The target was the OLD protein-like TOPRIM domain-containing protein.

Target sequence: MAEMRAFRDAVSGWATGGPEGPASDLAVRLGVRTAVLLEGLSDLAAVEALAARRGRDLAAEGVCVVPMGGAMSVGRYAGLLGPPGLGLRLTGLCDEGEQRFYDRGLKRARAPRRGFFVCVTDLEDELIRALGTARVEEILRAEGDFRSWQTFMRQPAHHGRPRQQQLRRFLGTKRGRKIRYGRLLVEALDPEQVPAPLDDLLASL

Starting binder sequence: GPEDFTPADRAFLLQLKELFLRAQREGMSDDEVDRRAAALARAYLADNDNDEVLDLLLEFFDFFAARQGADEFYRRMDDYIYA

The two are predicted to dock like this:
């Protein structure tokens, strides 16, 4: 865990113009074989929560989950971490509306498109759909967020949307909430409820 | 090539340049630049379909994110915008 955070930080520094050496050294020392490319920290929280629920130690398997900061970065990260760079196997998640960014970015990086599983709308929407809105509201109550959710729903800007979309927007209004619920929603799933792209991603590891 | 870009293609690239200049001036986080650039691209893609322009978006975003040479970077963008 802590050592893979050091690898992530070294990769981030390299991706923003810093040196390659720290990331390369850590990849060798930690035995990193696979990078899971994700847009952000909420995606990372969800993937790690599912891995933990399934008793998987991704670090021991040589798998590092790498948040890129956004979908348009996938080509850059794939170039640094894939075959012409560190030579890691690449996999990840791709939001439905961002597929063209992944298609072009991965092609430019000479990385395979296979292994990047598509979330309908996005991962948050997949999770809310899987649990159902009533279950998500129960989680909001348990976490002390239900009053804030009620206040959010009363705002006219949010009226006229399906409850699922309102919940998705609410969870995204604060970075900390978005990250925390990435974990909490996965923890609340029954095993048969796990969204296909998330399940396929873990199965591919 | 760039000589075949439509006015809409060039306008999109100009909007992207203006975003990068603003981001640099205001110290905008990389996440915020990505979000705003993606929003501009989605608006462009609603009525346009030029993969060469998308490749330029990704290339320019990579240069901006890596903090490589500011003057040369913007000169390259101008070569495409005003070609």
């Amino acid at each position: 865990m802590a050592e893979m955070r050091a690898f992530r930080d070294a990769v981030s520094g390299w991706a923003t113009g810093g040196p390659e050496g720290p990331a390369s050294d850590l990849a060798v020392r930690l035995g990193v074989r696979t990078a899971v490319l994700l847009e952000g920290l909420s995606d990372l929280a969800a993937v790690e929560a599912l891995a933990a629920r399934r008793g998987r130690d991704l670090a021991a398997e040589g798998v590092c989950v790498v948040p890129m900061g956004g979908a348009m970065s996938v080509g850059r990260y794939a170039g640094l971490l894939g075959p012409p760079g560190l030579g890691l196997r690449l996999t990840g998640l791709c939001d439905e509306g961002e597929q063209r960014f992944y298609d072009r970015g991965l092609k430019r990086a000479r990385a395979p498109r296979r292994g990047f599983f598509v979330c309908v709308t996005d991962l948050e929407d997949e999770l809310i759909r899987a649990l159902g809105t009533a279950r998500v509201e129960e989680i909001l109550r348990a976490e002390g967020d239900f009053r804030s959710w009620q206040t959010f729903m009363r705002q006219p800007a949010h009226h006229g949307r399906p409850r699922q979309q309102q919940l998705r927007r609410f969870l995204g209004t604060k970075r900390g909430r978005k990250i925390r619920y990435g974990r909490l929603l996965v923890e609340a799933l029954d095993p048969e409820q796990v969204p296909a792209p998330l399940d396929d991603l873990l199965a591919s590891l | 090539g760039p000589e075949d870009f439509t006015p809409a293609d060039r306008a999109f690239l100009l909007q992207l340049k203006e975003l990068f200049l603003r981001a640099q001036r205001e110290g905008m986080s990389d996440d915020e630049v990505d979000r705003r650039a993606a929003a501009l691209a989605r608006a462009y893609l609603a009525d346009n379909d030029n993969d060469e322009v998308l490749d330029l978006l990704l290339e320019f975003f990579d240069f901006f994110a890596a903090r490589q040479g500011a003057d040369e970077f913007y000169r390259r963008m101008d070569d495409y915008i005003y070609a």

All structures and outcomes were computed rather than measured, with each mutation judged by comparing predicted interfaces.

## Variant 1: L58R

The first mutation, L58R, replaced a leucine in the binder's third helix that rested against the target's Met72, Arg104 and Arg108. Predicted binding was far worse than that of the starting design, which remained the current lead. The variant could not be placed reliably on the target. A likely reason was that it set a positive charge beside two target arginines while giving up hydrophobic packing.

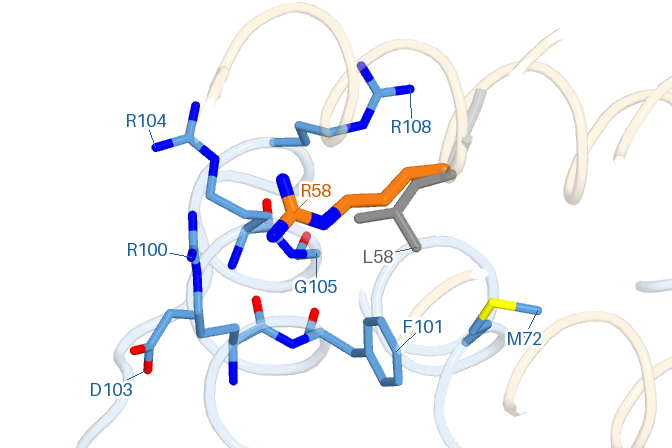
L58R laid onto the starting pose, with the old side chain gray, the new one orange, and target residues including Met72, Arg104 and Arg108 blue. Throughout, dashed lines are the polar contacts of just the one model drawn; the text follows the consensus of the predictions, so the two can differ.

## Variant 2: A70G

A70G changed a binder loop alanine that had no lasting contact with the target. Relative to the current lead, it was predicted to bind better, and it was carried forward. The glycine made no steady contact either, but the binder's Arg67 now lay against the target's Thr16. Perhaps a more flexible loop let that arginine settle.

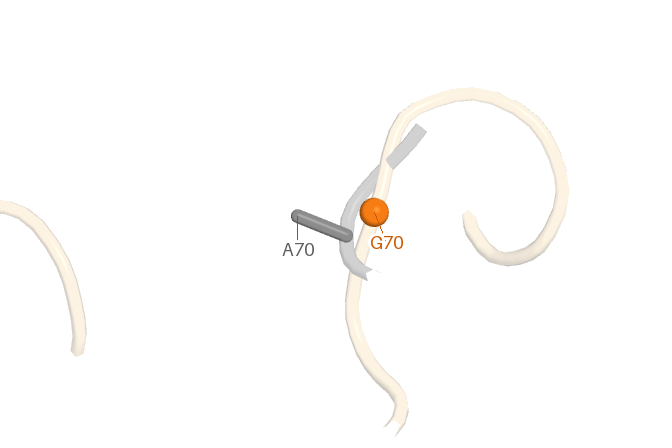
A70G, with no target residue near enough to be drawn.

## Variant 3: L58F

L58F returned to the binder leucine beside the target's Met72, Arg104 and Arg108. It weakened the modelled association and was dropped. The ring kept both arginines and reached the target's Phe101 and Gly105, but left Met72. Although some contacts formed elsewhere, the binder's Asp62 lost a salt bridge to Arg108, and its Arg67 left Thr16. The bulkier side chain may have nudged the binder out of position.

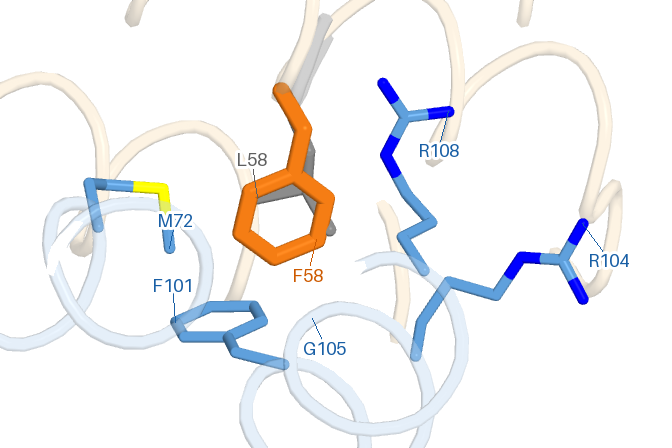
L58F among the target's Met72, Phe101, Arg104, Gly105 and Arg108.

## Variant 4: R67T

R67T shortened the binder loop residue that leaned on the target's Thr16. With it, the predicted complex seemed more loosely bound, so arginine stayed. Threonine found no steady partner, and the binder's Asp34 lost a hydrogen bond to the target's Ser73, though the second helix gained other contacts. Threonine was probably too short to reach Thr16.

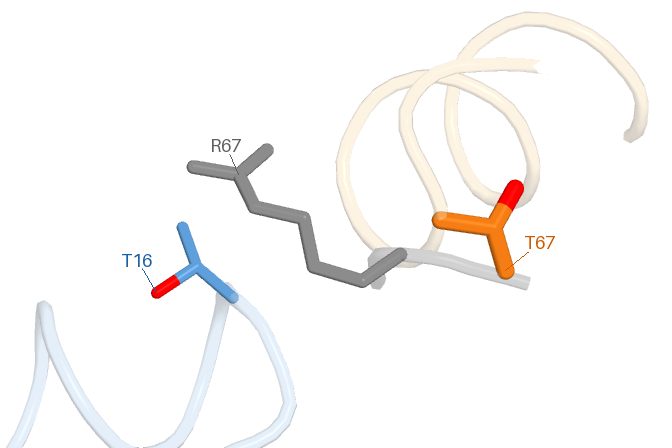
R67T beside the target's Thr16.

## Variant 5: D49S

D49S replaced a binder loop aspartate that formed a salt bridge with the target's Arg100. By the model's reckoning, this variant was about as good a binder as the current lead, and it was not kept. Serine only grazed Arg100. The bridge appeared dispensable, possibly because the binder's Asp51 also paired with that arginine.

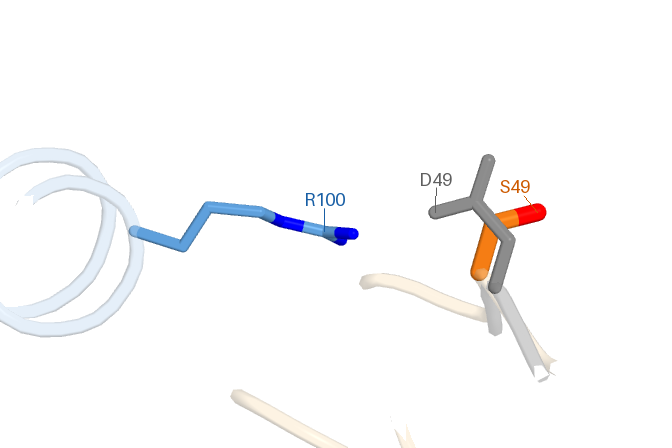
D49S beside the target's Arg100.

## Variant 6: D55W

In the binder's third helix, D55W replaced an aspartate that formed a salt bridge with the target's Arg104 and touched Arg108. Computed binding was far worse than that of the current lead, and the mutation was discarded. No dependable arrangement of the complex emerged. Losing the charge pair, adding a bulky ring, or both could have been responsible.

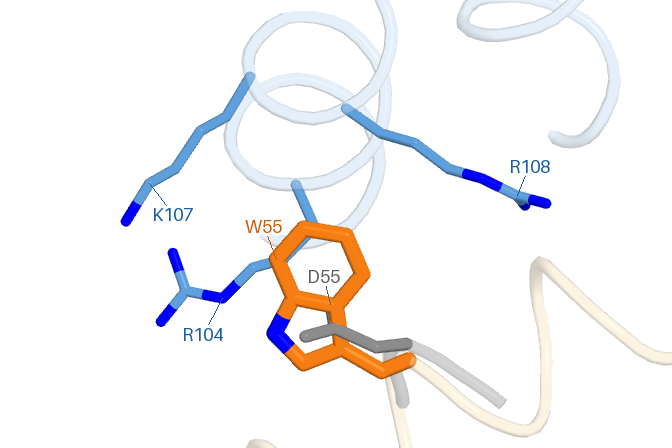
D55W with the target's Arg104, Lys107 and Arg108.

## Variant 7: D31E/G69A

D31E/G69A altered Asp31 in the binder's second helix, which brushed the target's Gly69, and the binder's own Gly69, a loop residue without a steady partner. The pair was predicted to bind better and joined A70G in the current lead. Glu31 formed a salt bridge with the target's Arg175, Ala69 stayed unengaged, and the binder's Ala38 met the target's Phe101. Glutamate's longer reach was a plausible explanation, but neither mutation was tried alone.

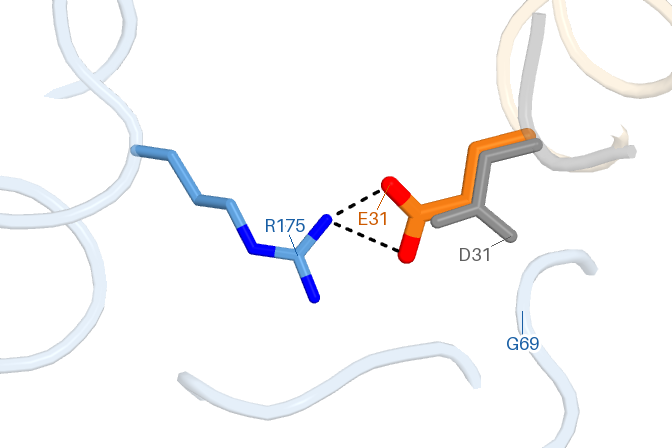
D31E with the target's Gly69 and Arg175.

## Variant 8: P7E/D34N

P7E/D34N changed the binder's Pro7, in the first helix with no regular target contact, and Asp34, in the second helix against the target's Gly70 and Met72. The pair left the predicted association essentially unaltered and was set aside. Glu7 found no partner, while Asn34 hydrogen-bonded to the target's Ser73 and its backbone from Gly69 to Met72. The binder's Ala38 lost Phe101, which may have offset those bonds.

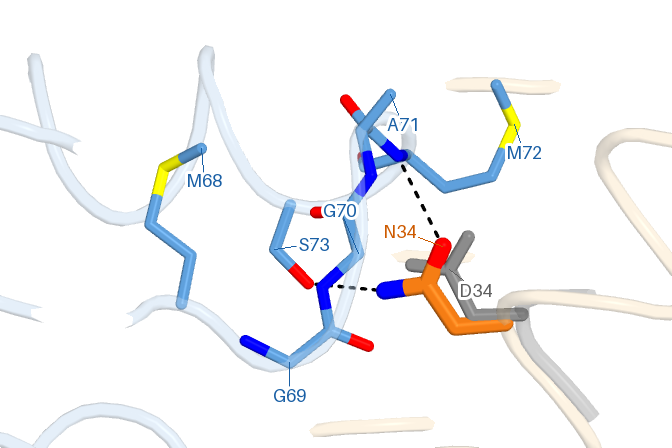
D34N beside the target's stretch from Met68 to Ser73.

## Variant 9: D55A/F61I

D55A/F61I changed two residues of the binder's third helix: Asp55, which engaged the target's Arg104 and Arg108, and Phe61, which sat against Met72. The modelled complex seemed far more loosely bound, and the current lead stood. Ala55 scarcely reached Arg104, whereas Ile61 still met Met72. That cast suspicion on the lost salt bridge, though this variant alone could not separate the mutations.

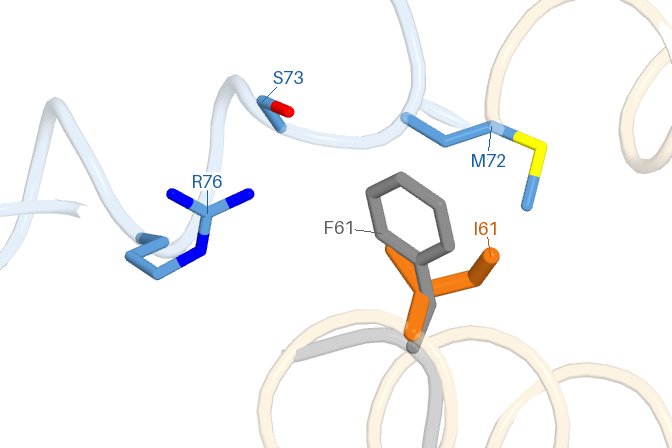
The F61I part of D55A/F61I, with the target's Met72, Ser73 and Arg76.

## Variant 10: F61I

Next, F61I alone replaced the binder's ring on the target's Met72. The model rated it about as good a binder as the current lead, which was retained. Isoleucine preserved the Met72 contact, suggesting that a hydrophobic side chain sufficed there. This also pointed to D55A as the main cause of the previous large loss.

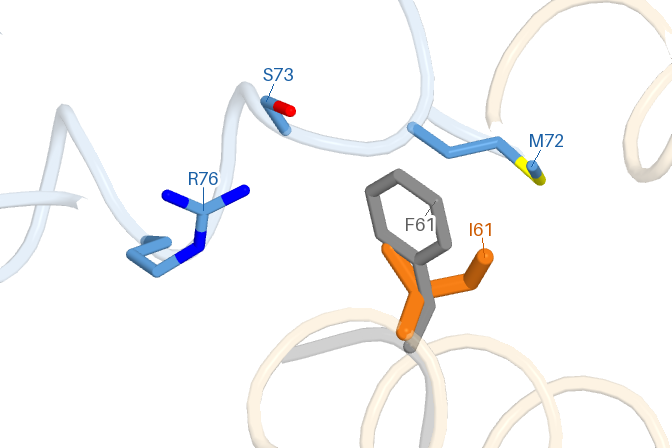
F61I with the target's Met72, Ser73 and Arg76.

## Variant 11: D34N

D34N by itself removed the charge from the binder aspartate against the target's Gly70 and Met72. Predicted binding was on par with that of the current lead, so aspartate stayed. Asparagine again hydrogen-bonded to the target's backbone and Ser73. The binder's Leu45 replaced Ala38 on Phe101, and its Asp62 lost the salt bridge to the target's Arg76. Position 34 apparently did not need a negative charge.

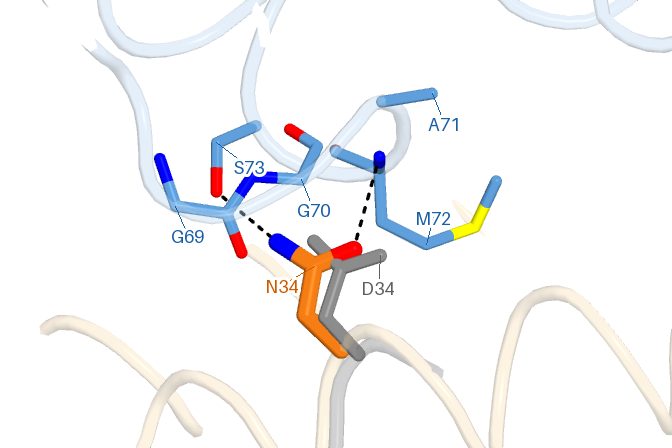
D34N beside the target's stretch from Gly69 to Ser73.

## Variant 12: A43E

A43E added a charge in the binder's second helix, where alanine had no consistent target contact. It was expected to bind about the same as the current lead and was not adopted. Glutamate engaged nothing on the target either, so the extra charge presumably had little to contribute.

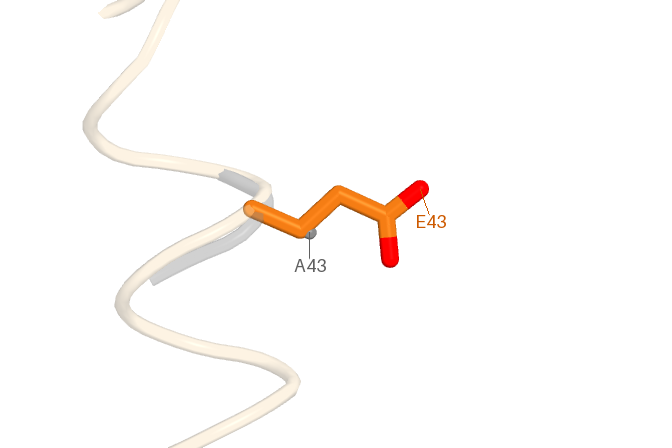
A43E, with no target residue close enough to appear.

## Variant 13: D49Y/E59Q

D49Y/E59Q neutralized two binder acids: Asp49, paired with the target's Arg100, and Glu59, which skimmed Arg108 from the third helix. Together they greatly weakened the computed association and were rejected. Tyr49 lay against Arg100, and Gln59 remained marginal. The binder's Asp51 also lost its salt bridge to Arg100, and its Leu54 lost contact with that arginine. Since serine had been tolerated at position 49, tyrosine's bulk may have disturbed this cluster, although E59Q could have contributed.

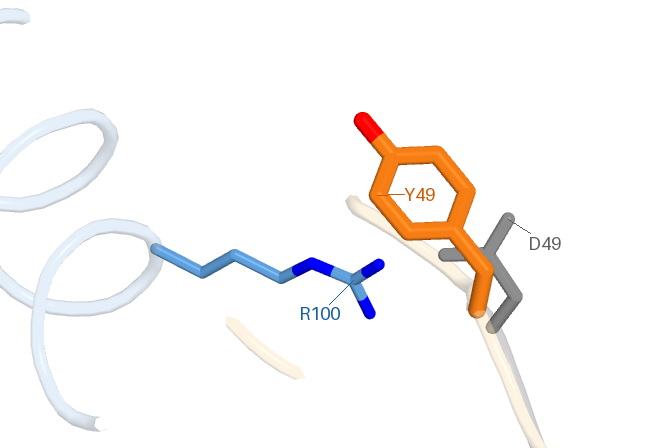
D49Y beside the target's Arg100.

## Variant 14: E59T

E59T replaced only the binder glutamate at the fringe of the target's Arg108. The predicted complex seemed about as tightly bound, and the current lead was unchanged. Thr59 and the backbone of the binder's Asp55 hydrogen-bonded to Arg108, but its Asp62 lost a salt bridge there and its Leu58 left Met72. Gains and losses may have cancelled.

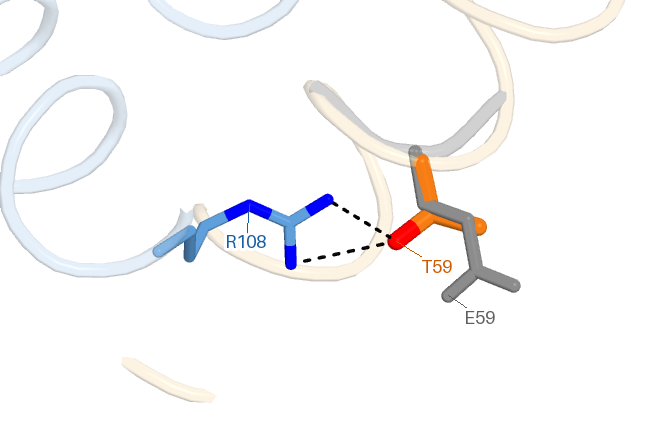
E59T beside the target's Arg108.

## Variant 15: L54W/F61Y

L54W/F61Y enlarged two residues in the binder's third helix: Leu54, against the target's Arg100, Phe101 and Arg104, and Phe61, against Met72. By the model's reckoning, this was a weaker binder than the current lead, and it went no further. Both new rings kept those partners, but the binder's Leu58 lost Met72. Crowding was a possible cause, though neither mutation could be singled out.

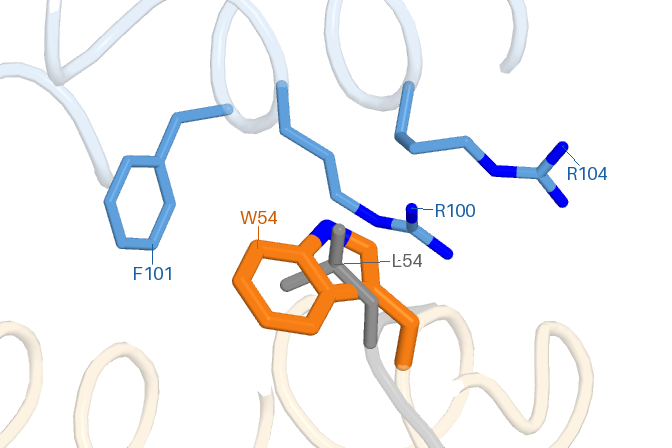
L54W with the target's Arg100, Phe101 and Arg104.

## Variant 16: L57A

L57A trimmed a leucine in the binder's third helix that touched the target's Met72. Predicted binding was better than that of the current lead, and the mutation was kept. Ala57 had no steady target contact, while the binder's Arg42 settled against the target's Phe101. The smaller side chain may have let the helices seat differently, but the contacts did not fully explain the gain.

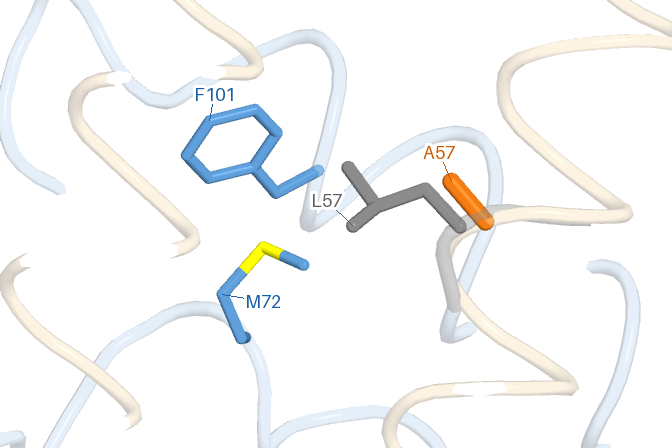
L57A with the target's Met72 and Phe101.

## The resulting design

The best design carried D31E/L57A/G69A/A70G. It had a confidently modelled interface and was predicted to bind far better than the start.

Final binder sequence: GPEDFTPADRAFLLQLKELFLRAQREGMSDEEVDRRAAALARAYLADNDNDEVLDLALEFFDFFAARQAGDEFYRRMDDYIYA

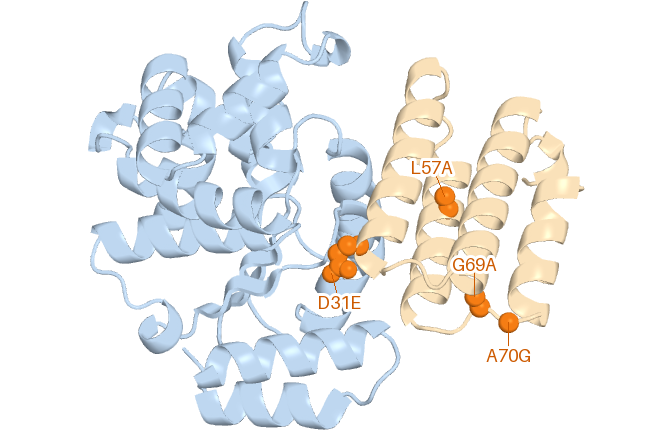
The final complex, with the target pale blue, the binder pale orange, and side chains that differ from the start as orange spheres.

So what did this target want? The predictions favored acids facing its arginines: the binder's Asp51 at Arg100 and Arg104, Asp55 at Arg104, and Asp62 at Arg76 and Arg108. The evidence was strongest for Asp55, as the other two were never mutated. Around the target's Met72 and Phe101, they favored hydrophobic side chains of limited bulk, with leucine at binder positions 54 and 58, alanine at 57, and phenylalanine or isoleucine at 61.

Binder position 34 accepted aspartate or asparagine for hydrogen bonding to the target's backbone and Ser73. The loop did best with a long Arg67 reaching the target's Thr16 and glycine at binder position 70. Glu31 was favored together with Ala69, although its salt bridge to Arg175 was absent from the final model.

The predictions argued against a positive charge or an aromatic ring at binder position 58, against losing the acid at 55 and, less certainly, against large rings at 49 and 54.